# Mutating a minibinder against a CBS domain-containing protein

The target is a CBS domain-containing protein from Alphaproteobacteria, possibly just one domain of it.

Target sequence: MDLLVATDPLILRPDTPIRRGAAQLADTGTAAAPITDDSGILLGVLTQKDCFRPVLLASYYGEWNGCVGDFMSTNPVTLDLGTDLVSAAEAFLEHPYRSFPVVEKDRLIGILHRESVFRALIQAG

Starting minibinder: MSVKQMFVARLREIPGISAEIGRMMLEELSEEELREYVAEMDRLHRERQRAERASGGSAARALHQ

Backbone model:
């Protein structure tokens, strides 16, 4: 499975200003970006949906306040790097997500996209 | 009144928010999530009204000066 993991996703930091984080999601067309600390430990995920709250607040108060860490989803569903292909496919069936962060001992390795798993399953059959 | 109707009504009272953002929220959010936003907007509205009475509106007028 590790050959299927994308290793160059947009990655954000918890102290990134939320306006900048939201702009980066929009500019790269990223539905969800992982958030890491200085050591590369996965802290959460920021989705475009998570950005609706800071947009609402900015519209109400006339200014953007806060950081990615204030608005990110904590305890995201992740896959371990050693997860086999069938188990990864099952995770996509159980959740409405199009990708999962892939970790090794809580350290972010990359992102596994549903499309990559689907393609691998078709080729294996 | 449906939760979507309640959401739209509150959204129209917020200065500066675009109709496009409101449409995206209606499309992307579940009814439960919209209900949570309605409650949040009600809290924000009350907080703004209290702040405007306490300051005589000075914070809001700074944007026009």
């Amino acid at each position: 499975m590790d050959l299927l993991v994308a290793t160059d996703p947009l990655i954000l930091r918890p102290d990134t200003p939320i306006r900048r984080g939201a702009a980066q999601l929009a500019d790269t067309g990223t539905a969800a970006a992982p958030i890491t600390d200085d050591s590369g430990i996965l802290l959460g995920v920021l989705t475009q949906k998570d950005c609706f709250r800071p947009v609402l607040l900015a519209s109400y108060y006339g200014e953007w306040n806060g950081c990615v860490g204030d608005f990110m989803s904590t305890n995201p569903v992740t896959l371990d790097l050693g997860t086999d292909l069938v188990s990864a496919a099952e995770a996509f069936l159980e959740h409405p997500y199009r990708s999962f962060p892939v970790v090794e001992k809580d350290r972010l390795i990359g992102i596994l996209h549903r499309e990559s798993v689907f393609r691998a399953l078709i080729q294996a059959g | 009144m449906s939760v979507k109707q309640m959401f739209v009504a509150r959204l129209r009272e917020i200065p500066g928010i675009s109709a496009e953002i409101g449409r995206m929220m209606l499309e992307e959010l579940s009814e439960e999530e919209l209900r949570e936003y309605v409650a949040e907007m009600d809290r924000l509205h009350r907080e703004r009204q209290r702040a405007e009475r306490a300051s005589g509106g000075s914070a809001a007028r700074a944007l026009h000066q």

Every structure and outcome here is a computed prediction, and no binding has been measured.

## Around the target's K49 and F52, and the end of binder helix 1

Binder E33, on helix 3, forms a salt bridge with target K49. What does E33K do? It ranks worse than the parent (the best design so far, here the starting one), and no reliable pose emerges. Reversing the charge probably turns attraction to K49 into repulsion.

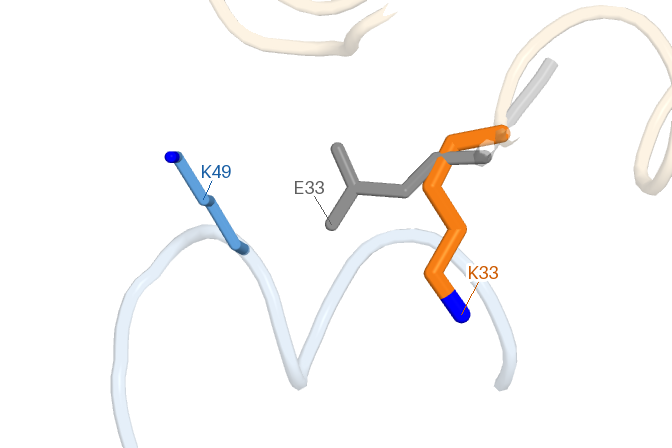
E33K beside target K49, with the old side chain in gray, the new one in orange and the target in blue. The close-ups each come from a single predicted structure, whose polar contacts are dashed; the discussion ignores those that don't recur across predictions.

Binder P15, on helix 1, has no lasting contact with the target. How does P15H compare? The ranking is essentially unchanged, so the parent stays. The histidine grazes target S59, while binder M24 loses its contact with target F52. The new side chain seems to engage too little surface to help.

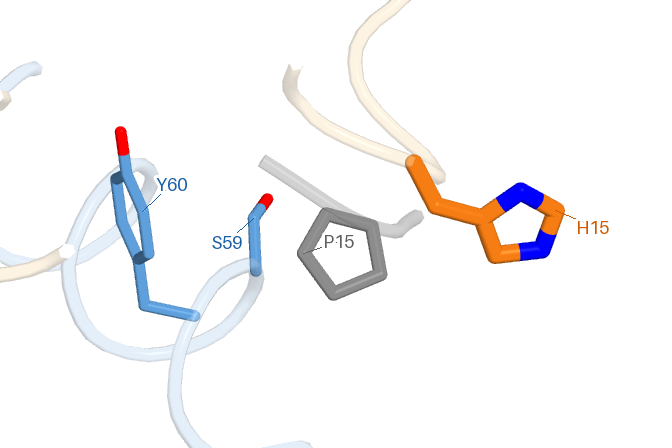
P15H with target S59 and Y60.

Binder M25, on helix 2, rests against target F52. Binder Y37 lies against target F52, R53 and L56 and hydrogen bonds to the R53 backbone. What follows from M25A/Y37Q? The result is a large predicted loss, with no dependable pose. Both mutations remove nonpolar surface around F52, a plausible cause, though their shares cannot be separated.

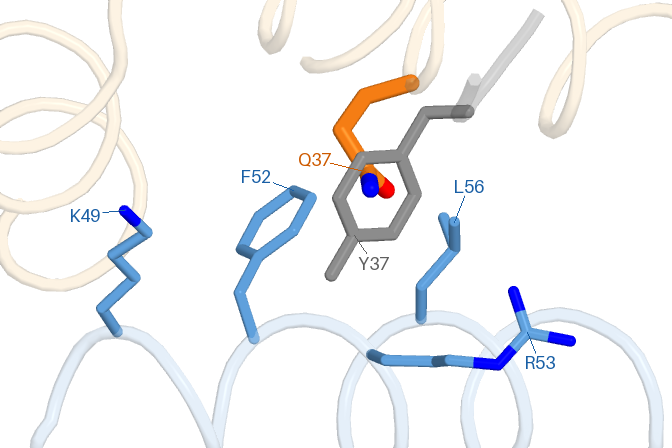
Y37Q with target K49, F52, R53 and L56.

Binder L29, in the loop before helix 3, nestles against target K49 and F52. How does L29W fare? It ranks far worse, and its placement on the target becomes uncertain. Tryptophan is also hydrophobic, so the likely problem is shape: a broad, rigid ring system may not fit where leucine does.

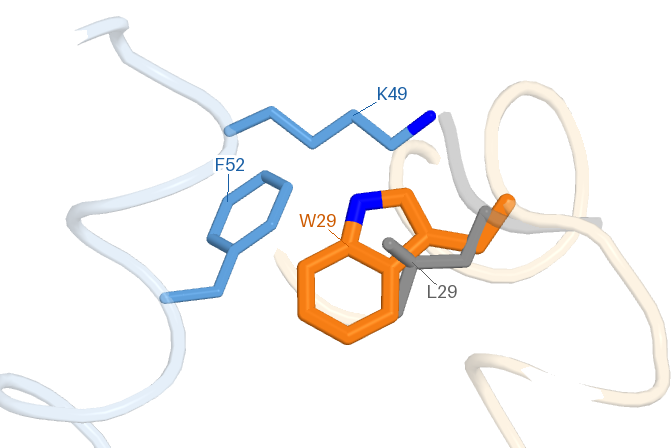
L29W laid onto the parent's pose, with target K49 and F52.

## Binder helix 3 and its neighbours

Binder L11 brushes target L56, E33 pairs with target K49, and L44 sits against target L57, Y60 and Y61. What happens with L11Y/E33I/L44R? This is a much poorer predicted binder, without a trustworthy pose. It gives up the salt bridge, puts a charge against a largely nonpolar patch and enlarges position 11. Any of these could contribute.

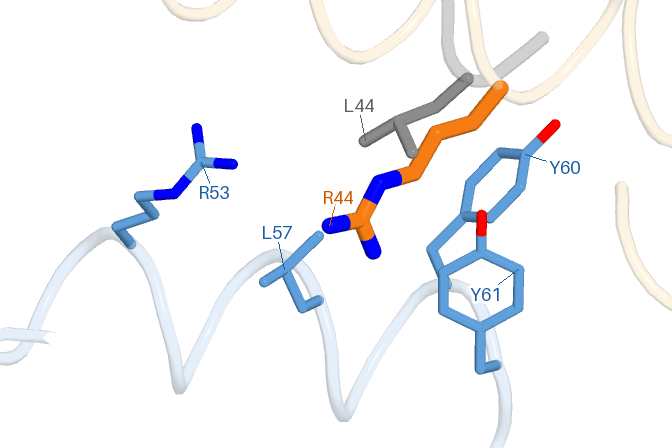
L44R laid onto the parent's pose, with target R53, L57, Y60 and Y61.

Binder E28, on helix 2, leans on target F52, and Y37 spans target F52, R53 and L56. What is the effect of E28Q/Y37H? The pair ranks worse and yields no clear pose. Histidine is smaller than tyrosine and may cover less of the patch in this parent, but the removal of E28's charge could matter too.

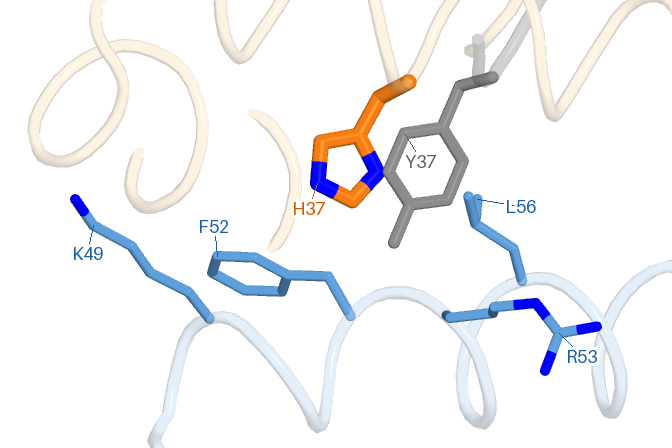
Y37H with target K49, F52, R53 and L56.

Binder E33 bridges to target K49, while binder E47 hydrogen bonds to target Y61. How does E33W/E47W compare? It brings a large predicted loss and leaves the binding mode unresolved. Tryptophan can reproduce neither the charge pairing nor a carboxylate's ability to accept hydrogen bonds, and its extra surface apparently does not compensate.

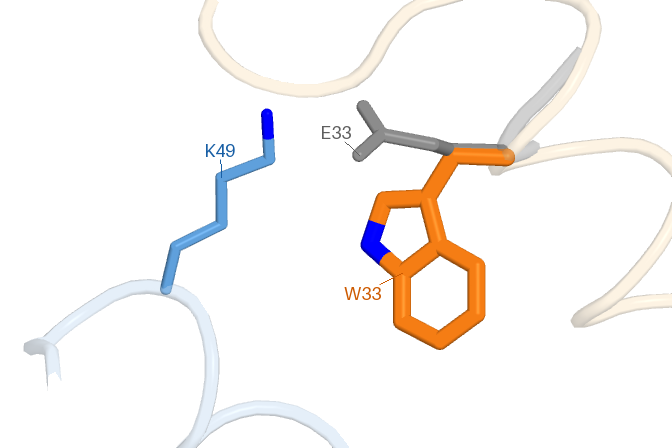
E33W laid onto the parent's pose, with target K49.

Binder I21 just reaches target V55, L29 contacts target K49 and F52, and R48 lies against target Y60. What comes of I21V/L29M/R48I? The variant is a poorer predicted binder and has no convincing pose. The first two swaps are conservative, yet could loosen a close fit. Isoleucine also lacks arginine's reach and its flat, charged group, which suits an aromatic ring. No single mutation can be blamed.

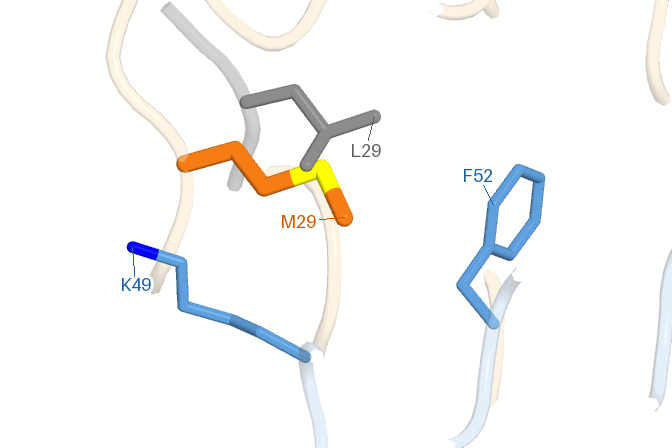
L29M with target K49 and F52.

Binder P15 makes no regular contact, Y37 covers target F52, R53 and L56 and bonds to the R53 backbone, and E47 bonds to target Y61. Where does P15H/Y37F/E47Q rank? It ranks worse, with the pose in doubt. P15H alone changed little, which points toward the other two. Phenylalanine keeps the ring but has no hydroxyl for hydrogen bonding, and glutamine may be a weaker partner for Y61.

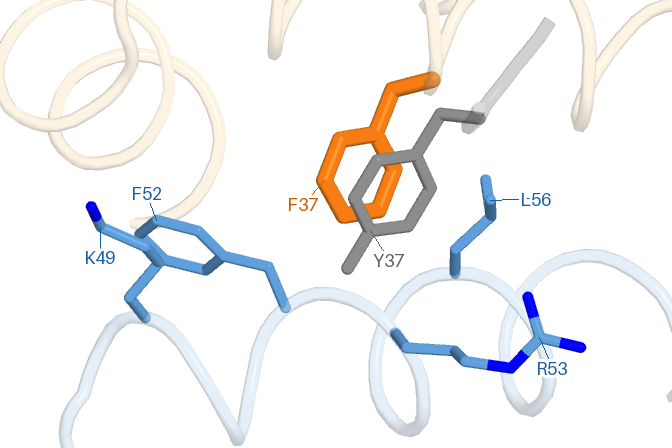
Y37F with target K49, F52, R53 and L56.

Binder E28 touches target F52, L44 touches target L57, Y60 and Y61, and R48 touches target Y60. What does E28D/L44F/R48Q do? A predicted loss follows, and the model cannot place the binder reliably. Shorter side chains at 28 and 48 may fall short of their aromatic partners, while phenylalanine may crowd the space leucine fills.

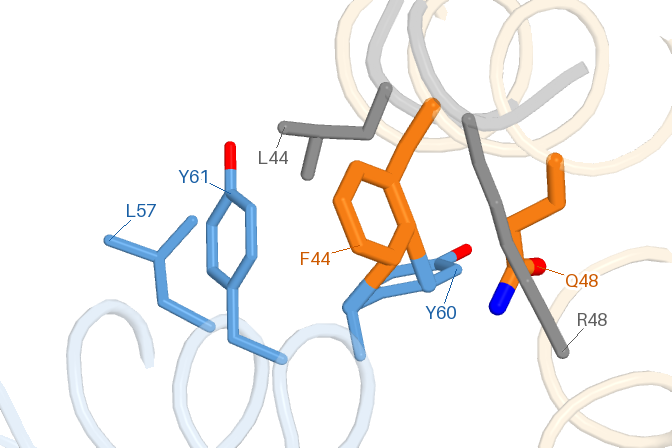
L44F and R48Q with target L57, Y60 and Y61.

## Binder helix 1 beside the target's S59 and Y60

Binder I14 sits against target L56, S59 and Y60. How does I14E fare? It gives a predicted gain and becomes the parent. The glutamate keeps contact with Y60 and forms a hydrogen bond to S59, though it no longer rests on L56. In this setting, a polar bond to the serine seems to outweigh the lost hydrophobic contact.

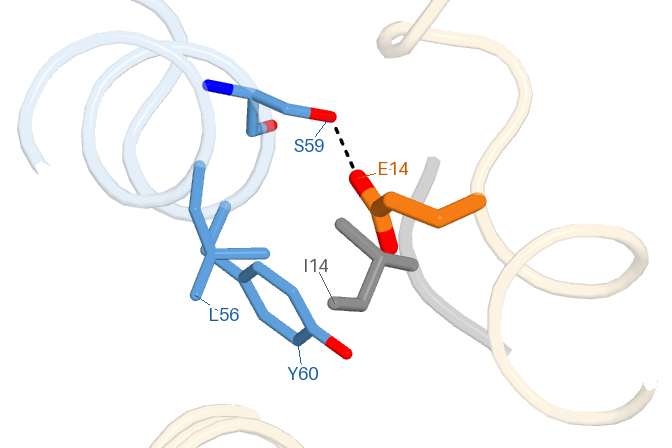
I14E with target L56, S59 and Y60.

In this parent, binder P15 still has no stable contact and E28 still leans on target F52. What results from P15A/E28Q? The pair ranks worse and is dropped. A15 makes no lasting contact either, and Q28 lies against F52 as E28 did, so the contacts do not explain the loss.

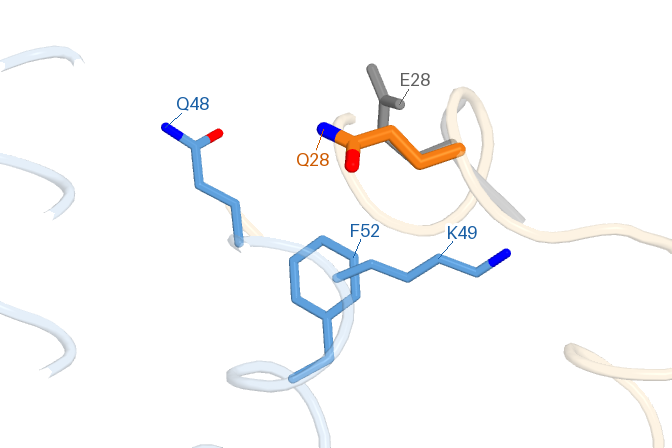
E28Q with target Q48, K49 and F52.

Neither F7 nor P15 of the binder consistently touches the target. What about F7M/P15A? This is a better predicted binder, and both mutations are carried forward. M7 stays out of the interface, but the A15 backbone now hydrogen bonds to the backbone of target Y60. Binder I21 gains contact with target F52, binder E40 with target L56, and binder L44 forms a backbone hydrogen bond with Y60. Meanwhile, binder E14 loses its bond to target S59 and most of its contact with Y60, and binder I17 leaves S59.

Replacing proline frees a backbone NH and relaxes the chain, which may let the binder settle differently. However, P15A made no such bond in the previous trial, so it cannot take the credit alone.

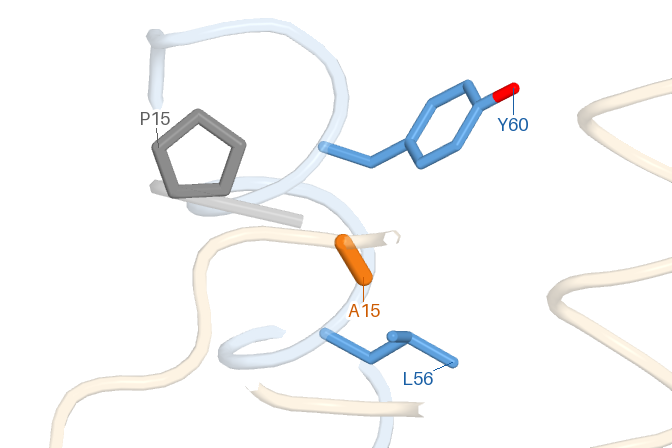
P15A with target L56 and Y60, the old binder laid onto the new pose.

## Across the contact face

Binder E33 pairs with target K49, and M41 now only skims target L56 and Y60. Binder L44 contacts target L57, Y60 and Y61, with a backbone hydrogen bond to Y60. What does E33M/M41F/L44G bring? It ranks far worse, with no credible pose. The salt bridge is again removed, and glycine both strips away a hydrophobic side chain and tends to destabilize helices. The part played by M41F is unknown.

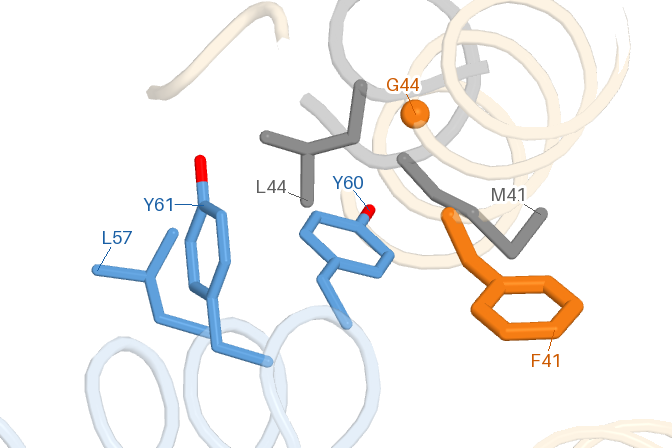
L44G and M41F with target L57, Y60 and Y61.

Binder A15 shares a backbone hydrogen bond with target Y60. Binder E28 touches target F52 and has a backbone hydrogen bond with target K49, and binder R48 rests on Y60. How does A15V/E28D/R48Y compare? The predicted loss is large, and no pose can be trusted. Branched valine may hinder the close backbone approach at 15, although shortening residue 28 or replacing the arginine could be just as responsible.

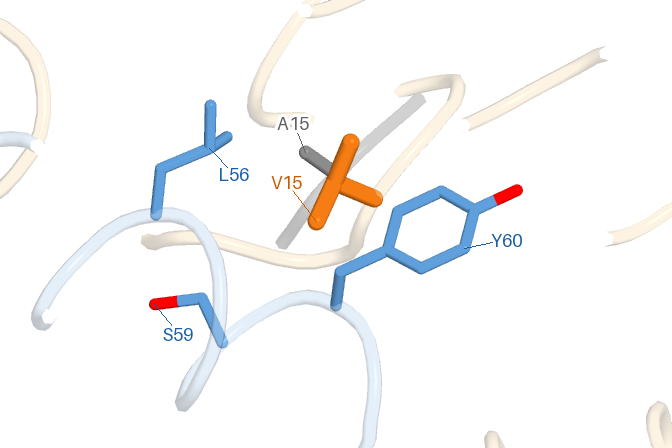
A15V laid onto the parent's pose, with target L56, S59 and Y60.

Binder E14 now only grazes target Y60, E28 meets target K49 and F52, and Y37 lies against target F52, R53 and L56. What happens with E14I/E28Q/Y37H? The variant ranks better and becomes the parent. The restored I14 rests on Y60, Q28 keeps F52 but not the bond with K49, and H37 keeps R53 and L56. Binder L11 gains contact with L56, and the backbones of binder A15 and G16 bond to target S59. Binder I17, I21 and E40 lose contacts with target V55, F52 and L56, respectively.

E28Q/Y37H lowered the ranking of the starting design, so context evidently matters. With glutamate's bond to S59 already gone, isoleucine may be the better partner for Y60, but no variant isolates that effect.

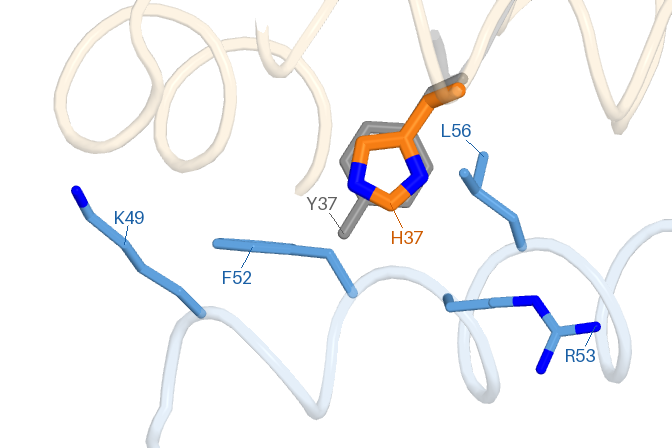
Y37H with target K49, F52, R53 and L56.

## The edges of the interface

Binder E47 no longer has a regular target contact, and neither does binder S58, farther along helix 3. What is the effect of E47A/S58P? The ranking holds about level, and the parent is kept. Neither new residue engages the target, though binder E33 adds a packing contact with target K49. Proline usually disrupts a helix, but here it is probably too far from the interface to matter.

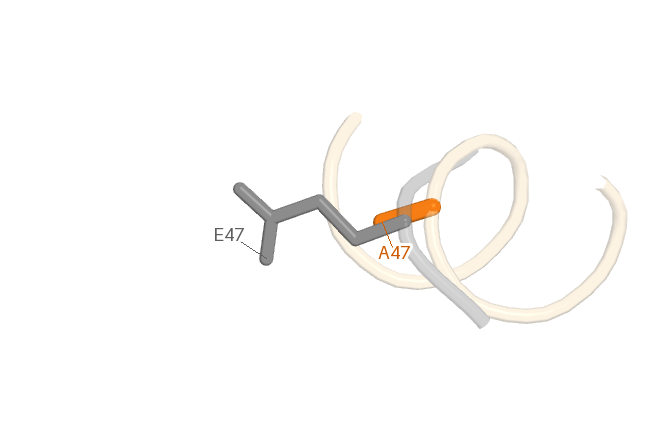
E47A, with no target residue near enough to draw.

Binder Q5, on helix 1, and binder G57 and S58, on helix 3, all lack lasting target contacts. How does Q5E/G57L/S58P rank? There is no clear predicted gain or loss, so it is not adopted. The replacements also stay clear of the target, which probably explains why their different chemistry counts for little.

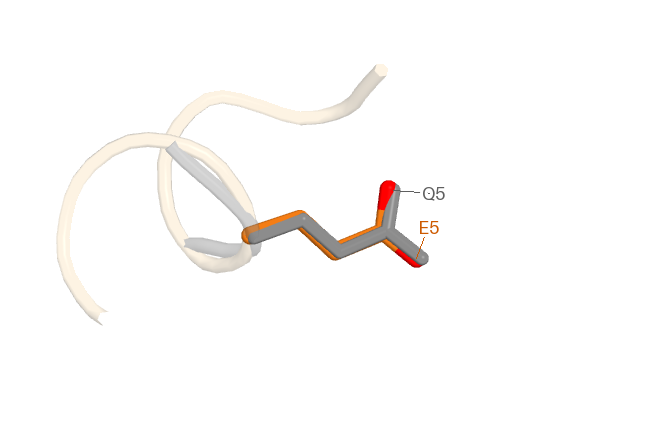
Q5E, with no target residue close enough to show.

Binder Q28 touches target F52, and binder M41 lies against target L56 and Y60. What follows from Q28W/M41N? It ranks about the same, leaving the parent in place. W28 contacts target Q48 and F52 and makes a backbone hydrogen bond with target K49, and binder I21 and H37 also gain contact with F52. N41, however, only brushes L56. Better coverage of F52 may offset lost packing at 41, though neither mutation is tested alone.

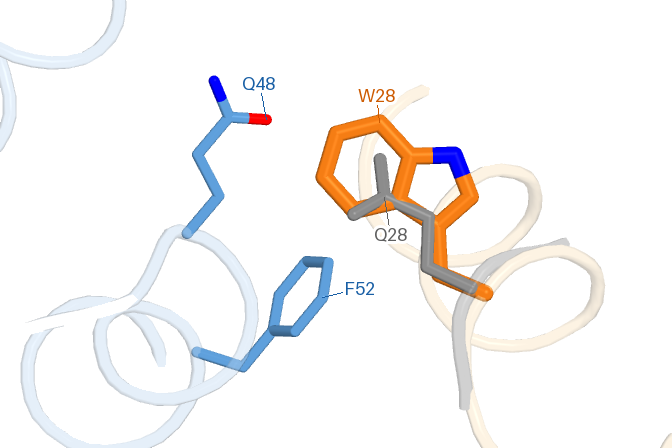
Q28W with target Q48 and F52.

## What the target wants

The best design overall carries F7M/P15A/E28Q/Y37H, with position 14 back to isoleucine. It ranks far better than the start, and its interface is predicted with confidence.

Final sequence: MSVKQMMVARLREIAGISAEIGRMMLEQLSEEELREHVAEMDRLHRERQRAERASGGSAARALHQ

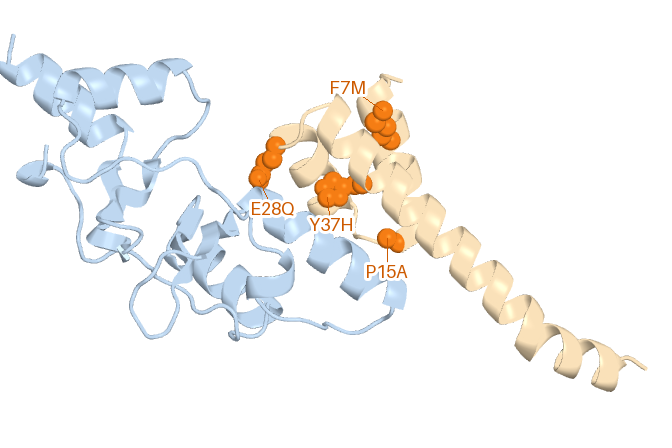
The final complex, with the target in pale blue, the binder in pale orange and side chains that differ from the start as orange spheres.

The predictions favor a binder that covers the target's helical stretch from K49 to Y60 with fitted nonpolar side chains and matches its positive charges. Binder M24, M25, Q28 and L29 surround target F52, while binder L11, I17, M25, H37 and M41 cover target L56. Glutamates at binder 33 and 40 pair with target K49 and R53.

Target Y60 is met by binder I14 and M41 and by H45 and R48, which offer both packing and hydrogen bonds. The backbone of binder residues 15 to 17 bonds to target S59 and Y60, and the best design has a small alanine at 15. The preferred residues at 14, 28 and 37 appear to depend on the rest of the binder, while 5, 47, 57 and 58 tolerate the changes tried on the best design.

The clearest things the predictions advise against are a positive charge at 33 and tryptophan at 29. Every variant that replaces E33, L44 or R48 ranks worse, so these are worth keeping, although the evidence for L44 and R48 comes only from combined mutations.